# Substitutions in a minibinder against the peroxide operon regulator

The target was the bacterial peroxide operon regulator.

Target sequence: MRADTKAKDVLPILQNAGLSKTPQRIAVLNILAKADEPINIAAMKQALKSKIGIDRVTLYRTLSLFKKHAIIREISSVNGTNYFELATLEHPVHPHFICRNCAKLSCLEPLTFSQASPLLTTDKDYSVEHIEINISGLCAGCRNATKLQKRSKNNANK

Starting binder: MTKERTQRLFSDKLQLAYGALRTIKKKAKTLEEALELATELAKFVVKFYKENEKDMTKQNKRRAFETLKDTLEYIAELKEAIAKQ

The two are predicted to dock like this:
């Protein structure tokens, strides 16, 4: 998805959700639309710093409102820091990889239809409320650093 | 609220369906395979809409319509390309 549709007009997102077009809401959506990857509250606040004075509580309330309206997705991390991304059709639900060491979050390709099909029919067996696909472990960089550290230790011990 | 949770689930399913459309376009190995997969996806979206339309917000109805529209357009492109072979 990371096709560069940056500068996309975000006003229809608010319009279609029935939400008023406040400067705060527009600014938050613009940051999300320009981001190449999911973004946490601290980074979002930093990106907004020069445009709108918004405190953390107000930013969280704005994000909570957008989540209620399915405008954004919240992605849980292993380190307790949550990330956010637009929930538009151009940015559909897809798996995320989260490195437990460096907390780097990577977007993976959306599922094939055969892969998604069982998820699409799960509500026959359960009261399903939302679907999120997270994969965690070590990214290639952290895995390689661990291998190099192990080889260095083994050589030193020899 | 239960209504908000239902709309979130509808959004998730419609977005999973749209993601599957993108994956068909990217990974299907033949035009015939793509056509078969896109046709099954269109059937899902129609069925999903019919079963849930009374419970959908306008926002989710738009998502369903856009997903179906894009899938049907792709089906039409595939049929045209197959006919040209």
């Amino acid at each position: 998805m990371r096709a560069d549709t940056k500068a996309k007009d975000v006003l229809p997102i608010l319009q279609n959700a029935g939400l008023s077009k406040t400067p705060q809401r527009i600014a938050v959506l613009n940051i999300l639309a320009k981001a190449d990857e999911p973004i946490n509250i601290a980074a979002m606040k930093q990106a907004l710093k020069s445009k709108i004075g918004i405190d953390r509580v107000t930013l969280y309330r704005t994000l909570s409102l957008f989540k209620k309206h399915a405008i954004i997705r919240e992605i849980s991390s292993v380190n307790g820091t949550n990330y956010f991304e637009l929930a538009t059709l151009e940015h559909p639900v897809h798996p995320h990889f989260i490195c437990r060491n460096c907390a780097k979050l990577s977007c993976l390709e959306p599922l094939t239809f055969s892969q998604a099909s069982p998820l699409l029919t799960t509500d026959k067996d359960y009261s399903v409320e939302h679907i999120e696909i997270n994969i965690s472990g070590l990214c290639a960089g952290c895995r390689n650093a661990t291998k190099l550290q192990k080889r260095s230790k083994n050589n030193a011990n020899k | 609220m239960t209504k908000e949770r239902t709309q979130r689930l509808f959004s998730d399913k419609l977005q999973l369906a749209y993601g599957a459309l993108r994956t068909i376009k990217k990974k299907a190995k033949t035009l015939e395979e793509a056509l078969e997969l896109a046709t099954e996806l269109a059937k899902f979206v129609v069925k999903f809409y019919k079963e849930n339309e009374k419970d959908m917000t306008k926002q989710n109805k738009r998502r369903a319509f856009e997903t179906l529209k894009d899938t049907l357009e792709y089906i039409a492109e595939l049929k045209e390309a197959i006919a040209k072979q």

Nothing was measured in a lab; structures and outcomes alike are computed predictions.

## Contacts from the three binder helices

The first mutant carried F44Y, in binder helix 2, where phenylalanine lay against target F113 and L120. It ranked about level with the starting design, which remained the incumbent. The tyrosine kept L120 and hydrogen-bonded to its backbone but left F113, perhaps an even trade.

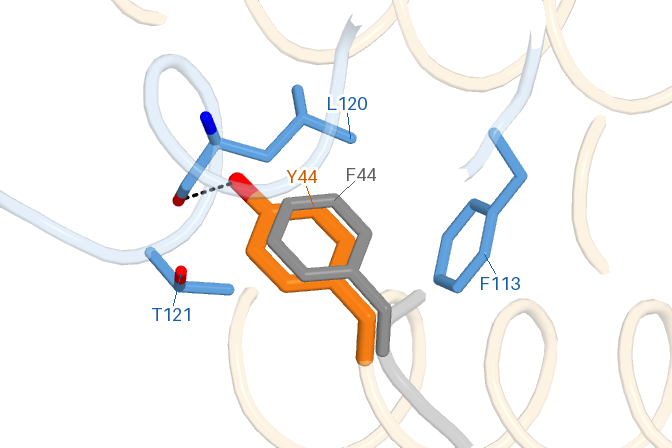
F44Y, with the old side chain in gray, the new one in orange and target F113, L120 and T121 in blue. The close-ups each come from a single predicted structure, whose polar contacts are dashed; the text counts only contacts that most of the models share.

In helix 3, R62Q replaced an arginine that rested on target N16 and hydrogen-bonded to its backbone. Predicted binding hardly changed, and the arginine stayed. Glutamine only grazed N16, suggesting that this contact contributed little.

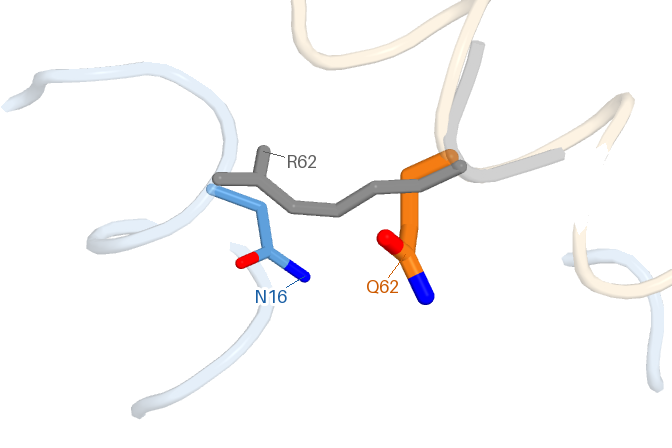
R62Q beside target N16.

R8M altered a helix 1 arginine that touched target H130 and sat near the like charge of target K67. By the model, the mutant was about as likely to bind as the incumbent, and it was not kept. Methionine settled against K67 instead of H130, while binder E4 lost its salt bridge to target K68. Those losses may have offset any relief from repulsion.

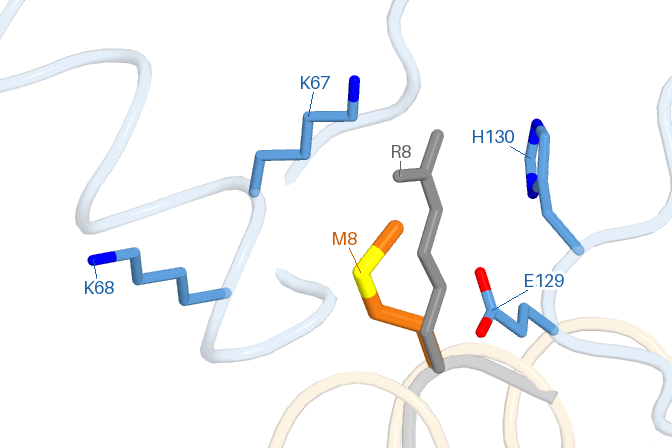
R8M with target K67, K68, E129 and H130.

## Along helix 1

T23Y put an aromatic ring where threonine had contacted target L111 and T112 and hydrogen-bonded to the backbone of P110 and L111. The mutant ranked far worse and was dropped. It could not be placed reliably on the target, possibly because tyrosine was too bulky so close to the target's main chain.

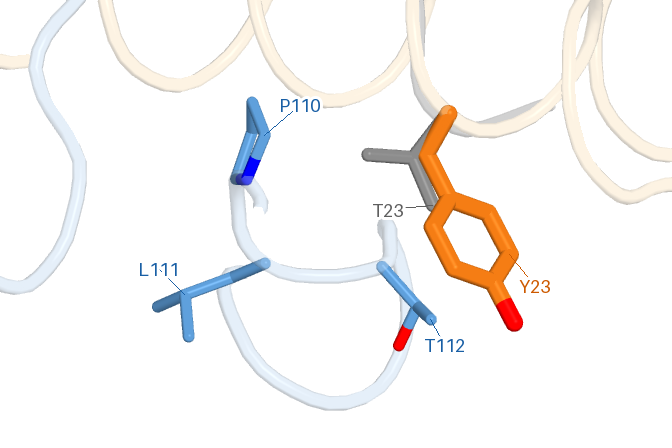
T23Y with target P110, L111 and T112.

R5E reversed the charge of an arginine that formed a salt bridge with target E129. The ranking was essentially unchanged, so the incumbent stood. Glutamate still touched E129 despite their like charges, and binder R8 gained contact with target K67. The salt bridge appeared dispensable.

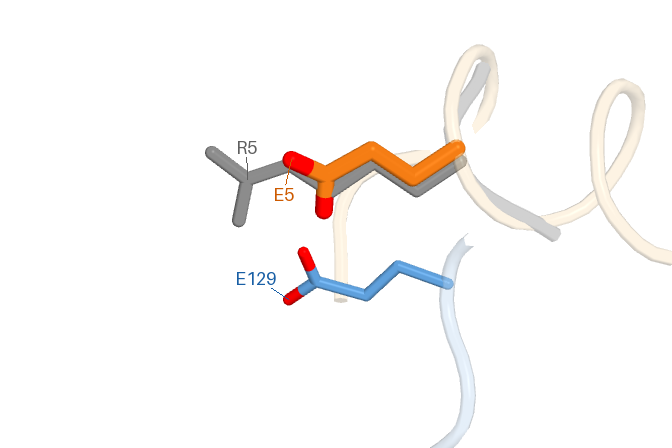
R5E beside target E129.

Binder L16 sat among the hydrophobic side chains of target V93, L120 and I131. With L16Y, the design was expected to be a far weaker binder, and leucine was retained. No dependable binding arrangement emerged. A larger ring with a polar hydroxyl probably fitted this greasy patch poorly.

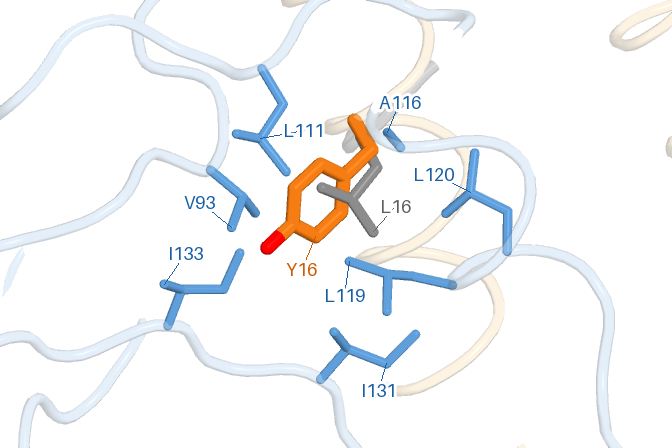
L16Y among target V93, L111, L120 and I131.

R22M replaced an arginine that leaned on target P92 and hydrogen-bonded to the backbone of target E90. This mutant was predicted to bind far better and became the incumbent. Methionine kept the P92 contact without the hydrogen bond. Elsewhere, binder Q15 gained a hydrogen bond to the target V93 backbone, binder R62 gained one to target N16, and binder T23 exchanged its bond to target P110 for packing. A flexible, nonpolar side chain may have suited the proline ring better and let the helix settle.

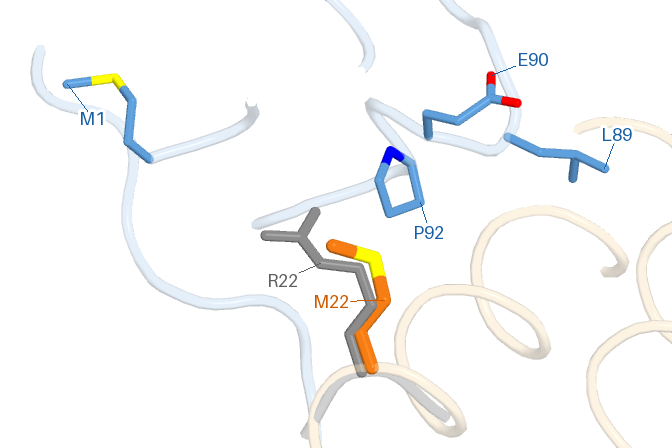
R22M with target L89, E90 and P92.

L9P changed a leucine nestled against target V128, E129 and I131. It ranked worse than the new incumbent and was set aside. Proline retained V128 and E129 but not I131, and binder M1 and R5 lost packing on the same stretch, although binder D12 and K13 gained contacts. Proline lacks the amide hydrogen that a helix uses, so distortion may have compounded the lost hydrophobic contact.

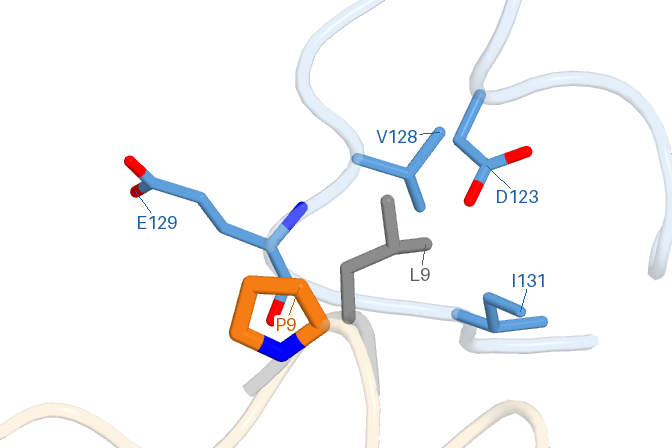
L9P with target V128, E129 and I131.

Y18L exchanged the tyrosine lying against target L89 for leucine. The model made this mutant far less likely to bind, and tyrosine stayed. The complex was too uncertain for new contacts to be read, but leucine may have lacked the ring's reach and broad face.

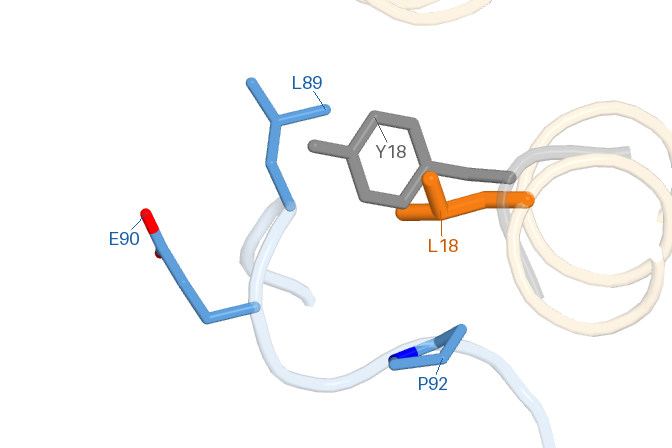
Y18L with target L89, E90 and P92.

## The charged stretch facing target E129 to I131

R8M was tried again, now alongside M22, in a design where R8 both touched and hydrogen-bonded to target H130. This time the mutant was predicted to bind worse, and it was discarded. Methionine contacted target K67 and H130 without that bond, and binder T23 went back from packing against target P110 to bonding with its backbone. Arginine had made no hydrogen bond to H130 in the starting design, which could explain why the same substitution had been harmless there.

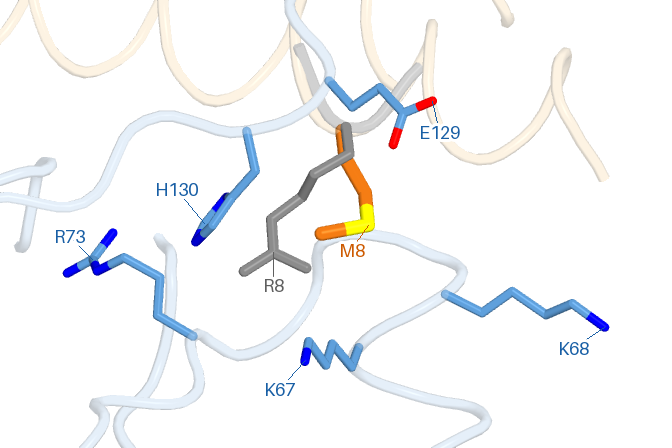
R8M with target K67, R73, E129 and H130.

D12E lengthened an aspartate that touched target I131 and hydrogen-bonded to its backbone and to target H130. Expected to be a stronger binder, the mutant took over as the incumbent. Glutamate preserved those bonds and added packing against target V93 and H130. Binder K13 also reached I131, though binder R62 lost its added bond to target N16. The extra methylene probably filled space while leaving the carboxylate within reach of its partners.

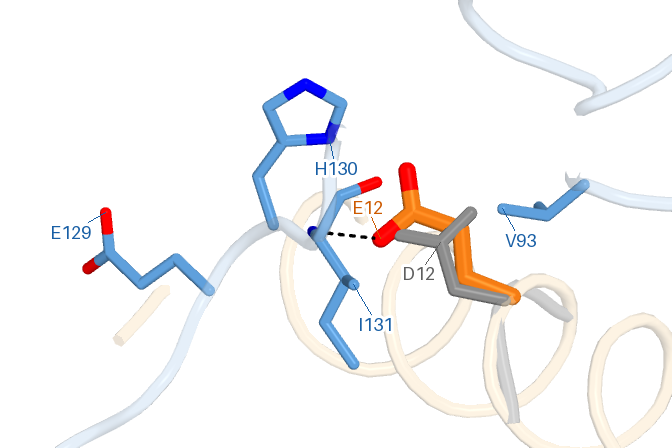
D12E with target V93, H130 and I131.

K13R replaced a lysine that contacted target L120 and I131, bonded to the L120 backbone and formed a salt bridge with target D123. The mutant ranked about the same, so lysine remained. Arginine still touched L120 but bonded to the target L119 backbone instead and made no salt bridge. Contacts elsewhere were both gained and lost, and may have balanced out.

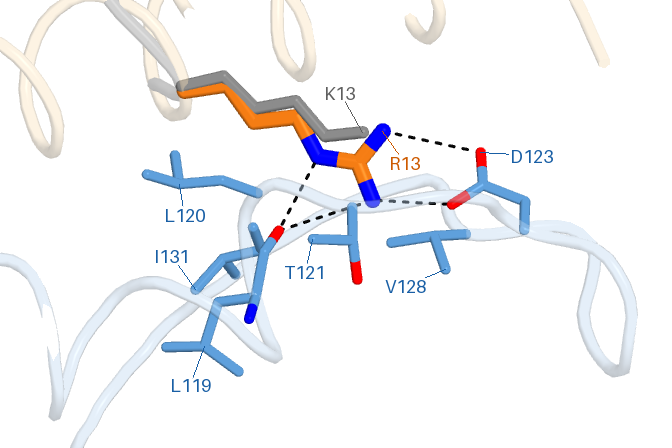
K13R with target L119, L120, D123 and I131.

R5Q removed the charge from the arginine paired with target E129. By the model, binding was about as likely as before, and the incumbent held. Glutamine touched and hydrogen-bonded to E129, while binder L9 and K13 lost some packing. Together with R5E, this suggested that charge mattered little at position 5.

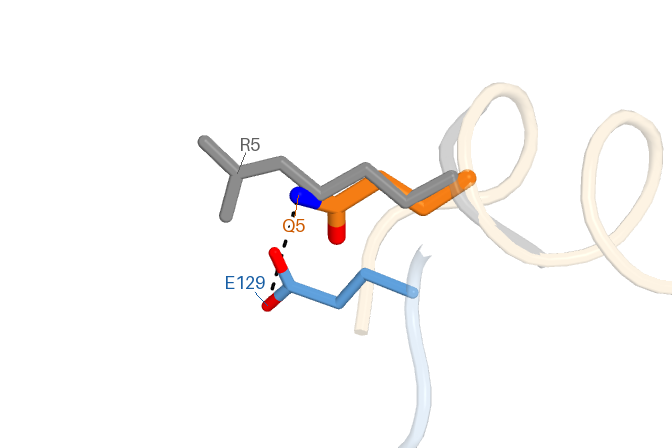
R5Q beside target E129.

R8E put an acid in place of the arginine that rested on and hydrogen-bonded to target H130. The result was expected to be a weaker binder and was not carried forward. Glutamate kept a hydrogen bond to H130 but no longer packed against it. Since methionine had offered the reverse, designs containing M22 may have benefited from having both interactions. Added negative charge near binder E12 could also have hurt.

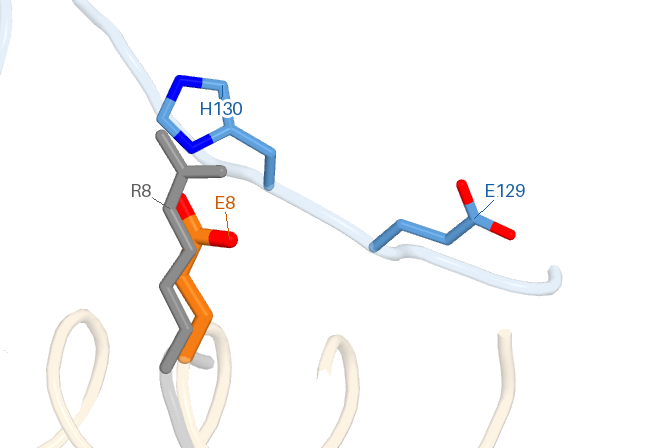
R8E with target E129 and H130.

## The surface around target L111, F113 and L120

L16F introduced a nonpolar ring where leucine met target V93, L120 and I131. It ranked far worse, leaving the incumbent in place. Phenylalanine kept those partners and also reached target L111 and I133, yet its neighbours suffered: binder E12 lost contact with V93, binder K13 with I131, and binder Q15 lost its bond to the V93 backbone. With both rings faring badly here, bulk was a likelier cause than tyrosine's hydroxyl alone.

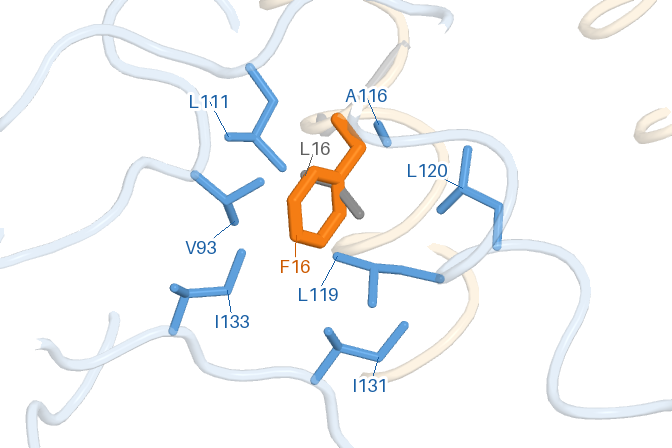
L16F among target V93, L111, L120, I131 and I133.

F44V shrank the helix 2 side chain that lay against target F113 and L120. The mutant was more likely to bind, by the model, and became the incumbent. Valine still touched both residues. Binder L16 shifted from target L120 to L111 and L119, binder R63 gained a bond to the target H69 backbone, and binder K13 lost its bond to L120 and its salt bridge with target D123. Unlike tyrosine, the smaller side chain may have given helix 1 room to reseat.

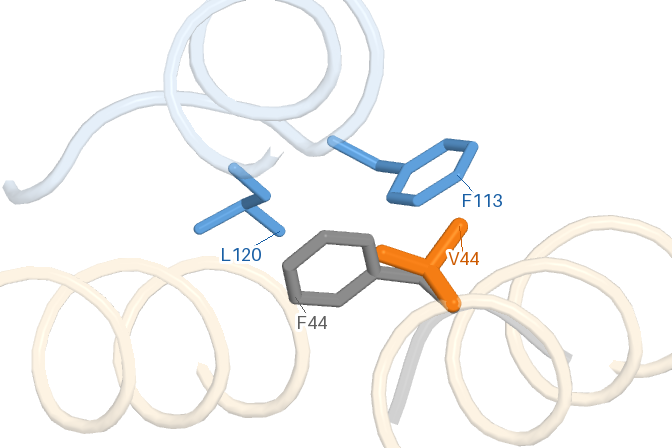
F44V with target F113 and L120.

T23N replaced a threonine that now contacted target P110, L111 and T112 and bonded to the L111 backbone. Predicted binding stayed much the same, and threonine was kept. Asparagine touched L111 and T112 and bonded to the P110 backbone instead. A compact polar residue seemed able to serve here where tyrosine had not.

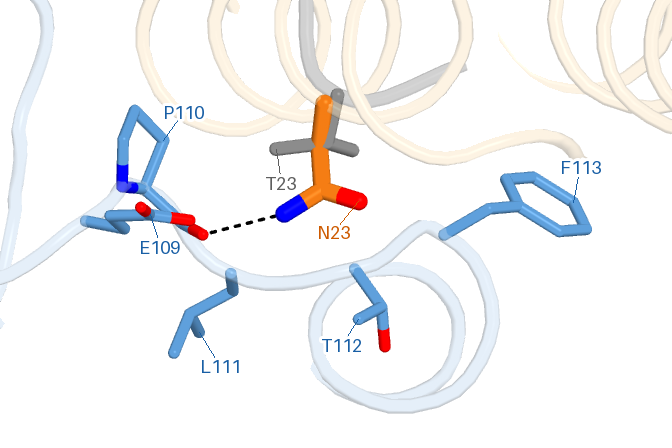
T23N with target P110, L111 and T112.

A20L enlarged an alanine that sat against target F113. The mutant was predicted to bind far worse and was rejected. Leucine reached target A116 as well as F113, and other packing appeared nearby, but binder Q15 lost its contacts with target P92 and V93, including the backbone hydrogen bond. The added bulk probably levered that part of helix 1 away.

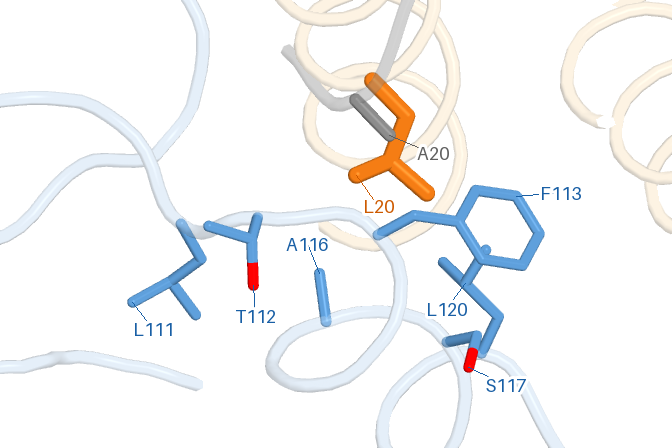
A20L with target L111, F113, A116 and L120.

## The whole interface

The best design combined R22M, D12E and F44V, and it ranked far better than the start, with a confidently predicted interface.

Final binder: MTKERTQRLFSEKLQLAYGALMTIKKKAKTLEEALELATELAKVVVKFYKENEKDMTKQNKRRAFETLKDTLEYIAELKEAIAKQ

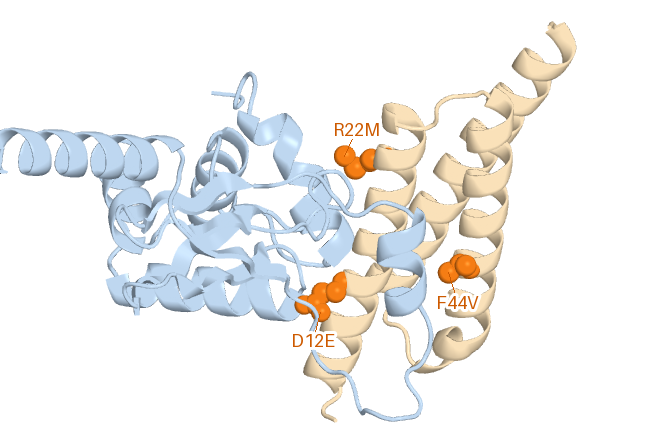
The final complex, with the target in pale blue, the binder in pale orange and the side chains from D12E, R22M and F44V as orange spheres.

The predictions favored an interface carried mainly by binder helix 1, with hydrophobic side chains sized to their sites: leucine at 9 and 16 against target I131 and its surroundings, tyrosine at 18 on target L89, alanine at 20 against target F113, and methionine at 22 on target P92. On helix 2, valine at 44 was preferred to an aromatic ring.

Among polar binder positions, they favored glutamate at 12 and arginine at 8 around target H130, and a small hydrogen-bonding residue at 23. Binder Q15 was never substituted, but its bond to the target V93 backbone appeared with a large gain and vanished with the large losses from L16F and A20L, so it looked worth preserving. Positions 5, 13 and 62 tolerated the substitutions tried.

By the same predictions, the things to avoid were proline at 9, methionine or glutamate at 8 once M22 was present and, above all, leucine at 18, a larger side chain such as leucine at 20, and aromatic rings at 16 or 23.